How can a small protein grip a surface where greasy and charged side chains sit side by side? It has to cover the hydrophobic groups without cutting nearby charges off from water or a partner. That is the problem posed by this site on DnaJ homolog subfamily C member 18, from the spider group Entelegynae.

Target sequence: MPPHNDSPGSSQFRKRKPTEESTSTSDDVNTESASAYTEEQLKAVEQIRKCKDYYEILGVAKDAGESELRKQYKKLALQFHPDKNKSPGAVEAFKGITIFVFKVFK

Starting binder, a 75-residue minibinder: NNELNLSEKEEKILKALPFYIFSQENAKDIKKEMGEGSLRRYKRMIREILKEILSPEEIKEVIKLYREYRKLLNQ

In silico complex, binder last:
């Protein structure tokens, strides 16, 4: 247990191991608490940043009511909150969705 | 900018107020789902977005109107 193992006691407190899928674990060697984001999270961010049709991103029709827009925005805001999605560009994706909803709310 | 901006300023503020109201309602969900730290970061991001769109004085007016809106809801 080297002393450097006393990093912050937040989410990956105790172990260090990255790569096994089955159940390697945390104290030892190969796998530690892993990367800050998955490939799927990064891909979702990149799709939002490239997409020009925010109705498709929100999963709503262009004539959707305010209630449906709020429901879908809440879902995406939680999904792309930087504490859940730490991939590069997540803050920009969050801002883009938010600004779009701002424009639609008129 | 001294003469023309009453209408333009008011338009910006009226456009921003519904968004601010919505962001405050969503903040409750962020706190519930993700806790106080995530709430604080969310509020900071909303403030940064507002600063990109509004001057500091306009932001003060939006917050003032929001407080009045809340008082009316409580009547």
């Amino acid at each position: 247990m080297p002393p450097h193992n006393d990093s912050p006691g937040s989410s990956q407190f105790r172990k260090r191991k990255p790569t096994e899928e089955s159940t390697s674990t945390s104290d030892d060697v190969n796998t530690e608490s892993a990367s800050a984001y998955t490939e799927e999270q990064l891909k979702a961010v990149e799709q939002i940043r490239k997409c020009k049709d925010y109705y498709e991103i929100l999963g709503v029709a262009k004539d959707a009511g305010e209630s449906e827009l709020r429901k879908q925005y809440k879902k995406l805001a939680l999904q792309f909150h930087p504490d859940k999605n730490k991939s590069p560009g997540a803050v920009e994706a969050f801002k883009g969705i938010t600004i779009f909803v701002f424009k639609v709310f008129k | 900018n001294n003469e023309l901006n009453l209408s333009e300023k008011e338009e910006k503020i009226l456009k921003a107020l519904p968004f601010y109201i919505f962001s405050q309602e969503n903040a409750k969900d962020i706190k519930k789902e993700m806790g106080e730290g995530s709430l604080r970061r969310y509020k900071r991001m909303i403030r940064e977005i507002l600063k990109e769109i509004l001057s500091p004085e306009e932001i003060k007016e939006v917050i003032k109107l929001y407080r009045e809106y809340r008082k009316l809801l409580n009547q």

All structures and binding changes here are computed, and none has been checked by experiment. Each round makes replacements in the best binder so far, called the template, and is judged against it. The first template has no reliably modelled position on the target.

## Round 1

Is I49→M, in the binder's second helix, a predicted upgrade?

Result: No, more of a sidegrade. One hydrophobic side chain gives way to a more flexible one, and neither version docks convincingly. The template stays.

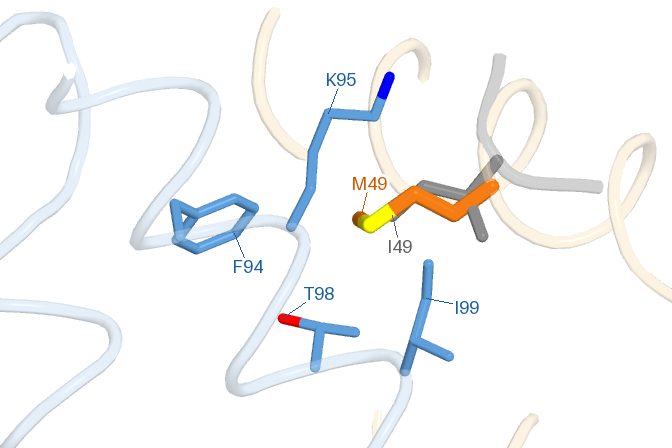
I49→M near target F94, K95, T98 and I99, with the old side chain gray, the new one orange and target residues blue. Each close-up shows one of several predicted models, with close polar atoms joined by dashes; the text goes by what most predictions agree on, which may be fewer bonds.

## Round 2

Is any binding benefit expected from M34→Q, in the first helix?

Result: None. It is a predicted liability and is dropped. Glutamine is similar in length to methionine but polar. Lost hydrophobicity may matter, though neither design is placed firmly enough to tell.

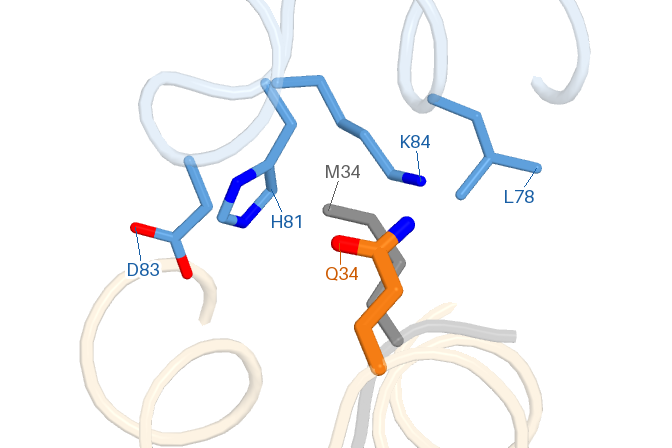
M34→Q near target L78, H81, D83 and K84.

## Round 3

With S38→M, in the second helix, is modelled binding tightened or loosened?

Result: Loosened, by the look of it, so serine stays. Methionine adds bulk and removes a hydroxyl, but the binder's placement remains too uncertain for contacts to explain the loss.

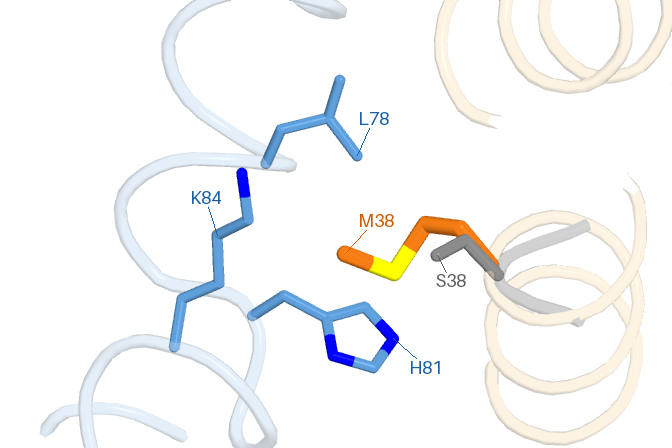
S38→M near target L78, H81 and K84, with the old binder laid onto the new pose.

## Round 4

Is A16→S, in the first helix, a predicted upgrade?

Result: No, another sidegrade. The side chain gains a hydroxyl but remains small, and there is still no dependable interface to inspect. Alanine stays.

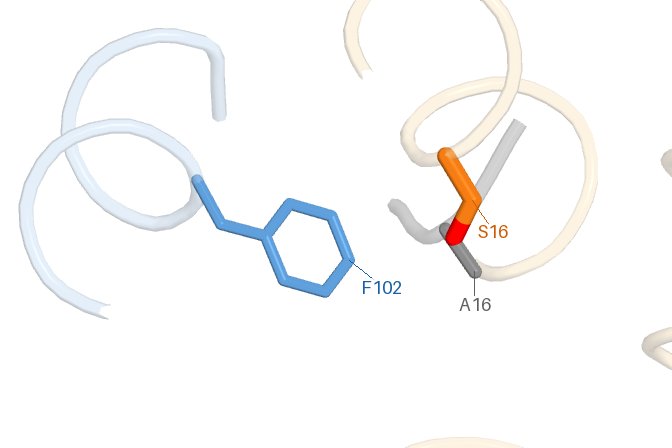
A16→S near target F102.

## Round 5

Does F22→L, in the first helix, bring any binding benefit?

Result: Yes, a large predicted benefit. The binder now settles into a well-defined position, with L22 nestled against target R70, Y73, K74 and F105. Leucine can meet both the aromatic rings and the hydrocarbon stems of the basic residues, and it may fit where a rigid phenyl ring does not. This design becomes the template.

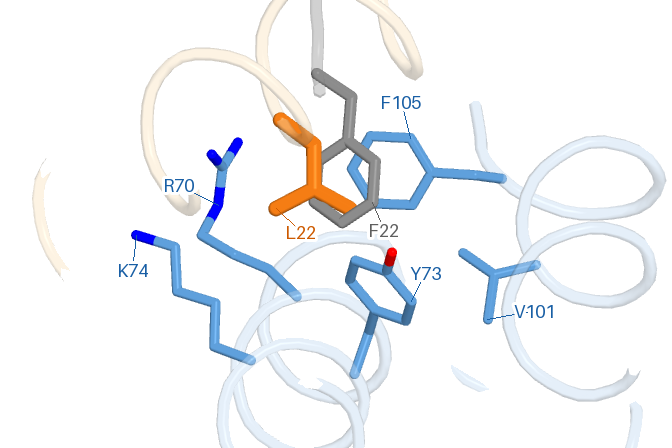
F22→L among target R70, Y73, K74, V101 and F105.

## Round 6

With E52→V, in the second helix, is modelled binding tightened or loosened?

Result: Loosened, it appears. Glutamate only grazes target I99, and valine makes no lasting contact at all. So faint a touch hardly explains the loss; the missing charge or valine's poorer helix-forming tendency may contribute. E52 is kept.

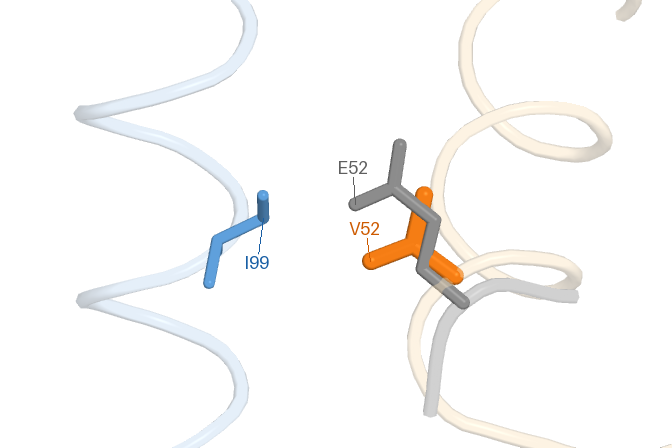
E52→V near target I99.

## Round 7

Is I53→L, in the second helix, a predicted upgrade?

Result: No, a steep downgrade. I53 rests against target F102, whereas the leucine variant no longer docks reliably. The side chains differ only in branching, so shape may matter in this template, but the contacts reveal no cause. The replacement is dropped.

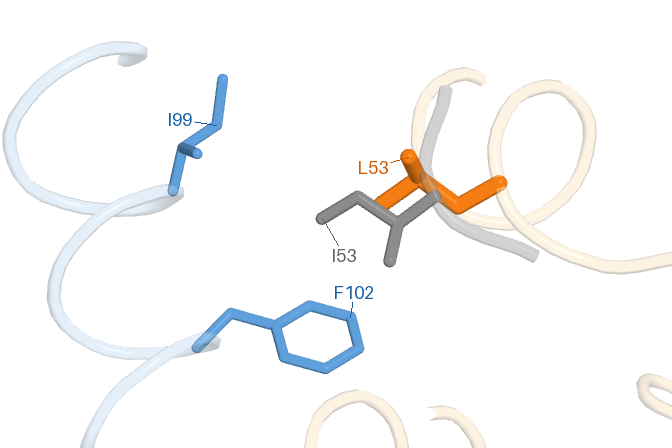
I53→L near target I99 and F102, with the variant laid onto the earlier design's pose.

## Round 8

Is any binding benefit expected from K12→L in the first helix together with R41→T in the second?

Result: None. The pair is a severe predicted liability and is discarded. K12 has no stable target contact, while R41 lies against target D83 and forms a salt bridge with it. After the change, the binder's placement becomes uncertain. Short, neutral threonine cannot supply that bridge, which is a plausible cause, but the two replacements are not tested apart.

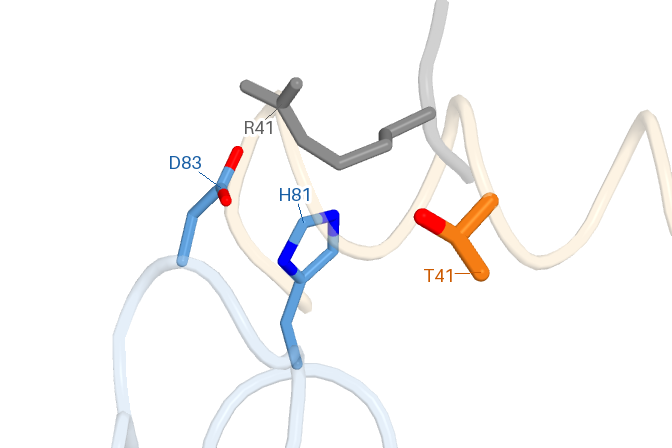
R41→T near target H81 and D83, with the variant laid onto the earlier design's pose.

## Round 9

With A16→I, in the first helix, is modelled binding tightened or loosened?

Result: Sharply loosened, by the look of it. Alanine sits against target F102, and with isoleucine the defined docking is lost. The space probably suits only a small side chain, consistent with serine's neutral outcome, although that came before any firm interface. A16 stays.

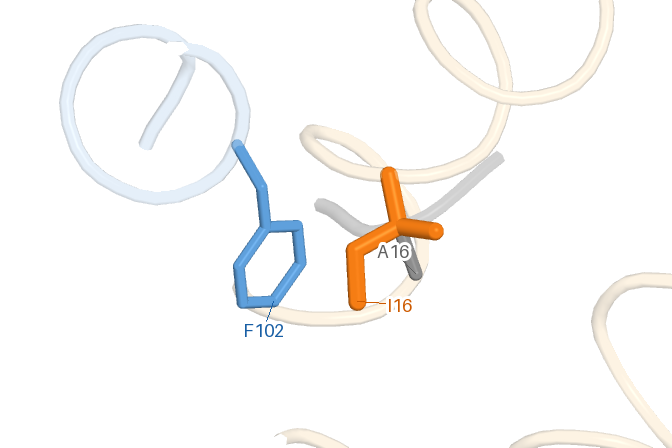
A16→I beside target F102.

## Round 10

Is L54→K, in the loop after the second helix, a predicted upgrade?

Result: No, a major downgrade, and leucine is kept. L54 has no persistent target contact in this template, yet the lysine variant fails to dock convincingly. Contacts do not account for this; perhaps leucine supports the binder's own fold.

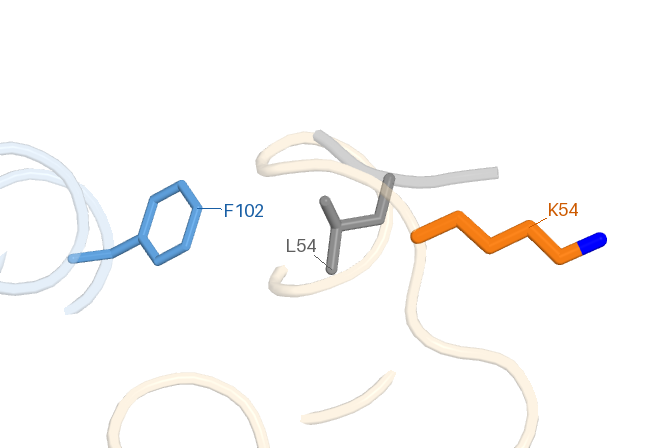
L54→K near target F102.

## Round 11

Does N26→V, in the first helix, bring any binding benefit?

Result: Yes, a large predicted benefit. Asparagine touches target K74, while valine keeps that contact and adds target Y73. A compact nonpolar group likely suits the tyrosine ring and lysine stem better than an amide, which is costly to pull from water. This is the new template.

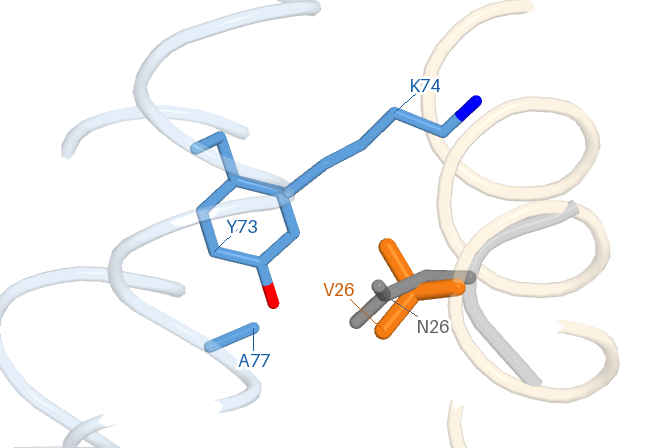
N26→V beside target Y73, K74 and A77.

## Round 12

With F19→L and V26→I, both in the first helix, is modelled binding tightened or loosened?

Result: Greatly loosened, it seems. F19 spans target T98, V101 and F102, but leucine reaches only F102. I26 retains valine's partners, target Y73 and K74. Binder E25 loses its salt bridge to target K74, binder R41 leaves target H81, and the bridge to target K95 passes from binder E48 to E52. Losing the ring's coverage is the likelier cause, though neither replacement is isolated. Both are dropped.

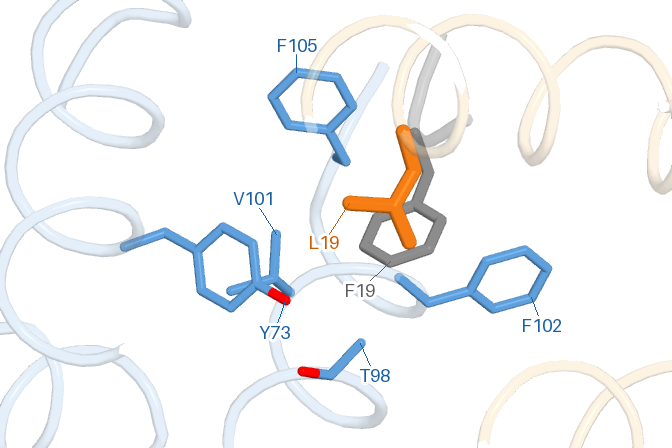
F19→L among target Y73, T98, V101, F102 and F105.

## Round 13

Is M34→H, in the first helix, a predicted upgrade?

Result: No, a heavy downgrade. Methionine lies along target H81, D83 and K84, while histidine keeps only K84. Binder I30 and R41 also part from target L78 and H81, respectively, and a new hydrogen bond from binder Y42 to target Y73 does not compensate. Together with the glutamine outcome, this suggests that polar groups suit the position poorly. M34 stays.

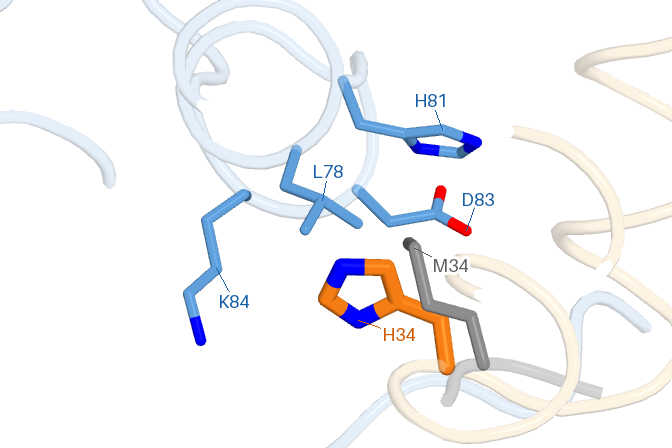
M34→H near target L78, H81, D83 and K84.

## Round 14

Is any binding benefit expected from I49→W together with I53→L, both in the second helix?

Result: Yes, a predicted benefit, and both enter the template. I49 contacts target K95, T98 and I99; the broad tryptophan ring covers F94, K95 and T98. L53 keeps isoleucine's contact with target F102 and picks up I99. Binder F19, V26 and D29 gain target Y73, A77 and a salt bridge to K74, respectively. Binder R41 loses target H81, and binder E48 loses its bridge to target K95.

I53→L fares badly alone in round 7, so its effect seems to depend on context. The new side chains may complement each other, but V26 has also arrived since then and W49 is never tried alone, so neither can take the credit.

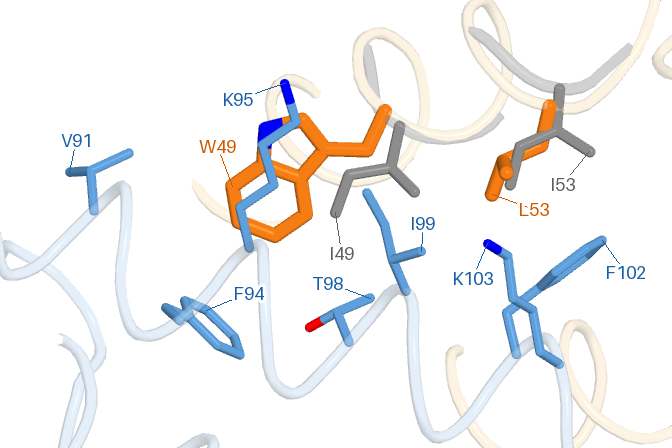
I49→W and I53→L along target V91, F94, K95, T98, I99, F102 and K103.

## Round 15

With L22→E, in the first helix, is modelled binding tightened or loosened?

Result: Much loosened, by the look of it. Glutamate forms a salt bridge with target R70 but gives up leucine's contacts with target Y73, K74 and F105. Binder E25 loses its bridges to target R70 and K74, and binder P18 leaves target K106. The new charge apparently competes with E25 while sacrificing a hydrophobic fit. L22 stays.

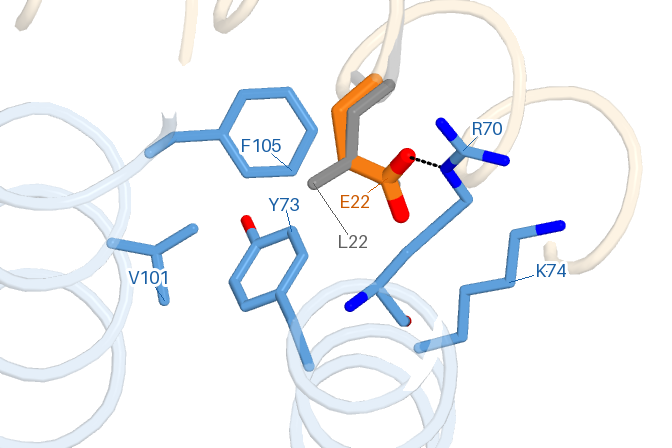
L22→E among target R70, Y73, K74, V101 and F105.

## Round 16

Is M34→L, in the first helix, a predicted upgrade?

Result: No, more of a sidegrade. Leucine keeps target H81 and trades D83 and K84 for L78, while binder R41 shifts its packing from target D83 to P82. Unlike glutamine and histidine, leucine preserves nonpolar character, which may be why it is tolerated. The template is unchanged.

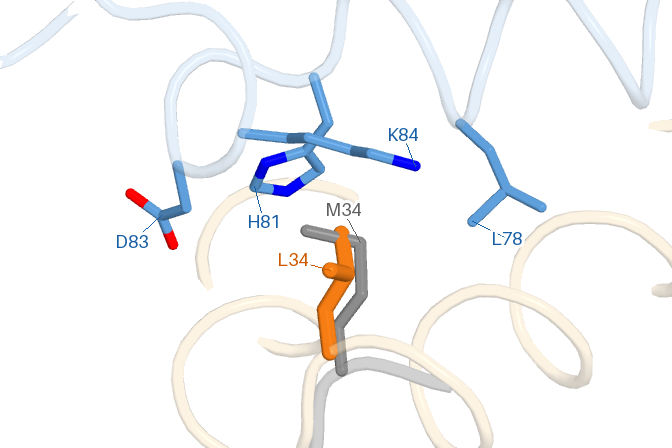
M34→L near target L78, H81, D83 and K84.

## What the target favors

The best design comes from round 14 and carries F22→L, N26→V, I49→W and I53→L. It has a confidently modelled interface and is predicted to bind far better than the start.

Final binder: NNELNLSEKEEKILKALPFYILSQEVAKDIKKEMGEGSLRRYKRMIREWLKELLSPEEIKEVIKLYREYRKLLNQ

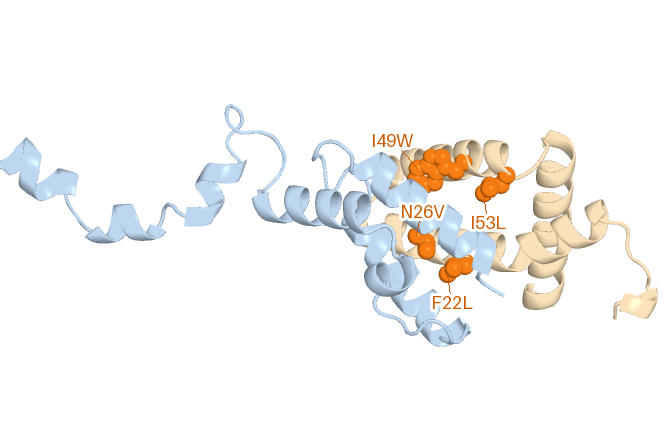
The final complex, with the target pale blue, the binder pale orange and side chains that differ from the start as orange spheres.

The predictions favor a hydrophobic center with well-fitted side chains. On the binder's first helix, that means leucine at 22 and valine at 26 against target Y73 and K74, an aromatic F19 reaching target Y73, T98, V101 and F102, and a small residue at 16 beside target F102. Methionine or leucine suits binder position 34, near target H81. On the second helix, W49 and L53 are favored as a pair over the target face from F94 to F102, with binder L54 also meeting F102.

Polar partners line the edges of the model: binder E25 pairs with target R70 and K74, binder D29 with target K74, binder E52 with target K95, and binder S38 and R41 with target D83. Their individual contributions are less certain.

The predictions argue against bulk at binder position 16, phenylalanine or glutamate at 22, polar groups at 34, valine at 52 and lysine at 54. They also caution against shrinking F19 or removing R41's charge, though each is tested only alongside another replacement.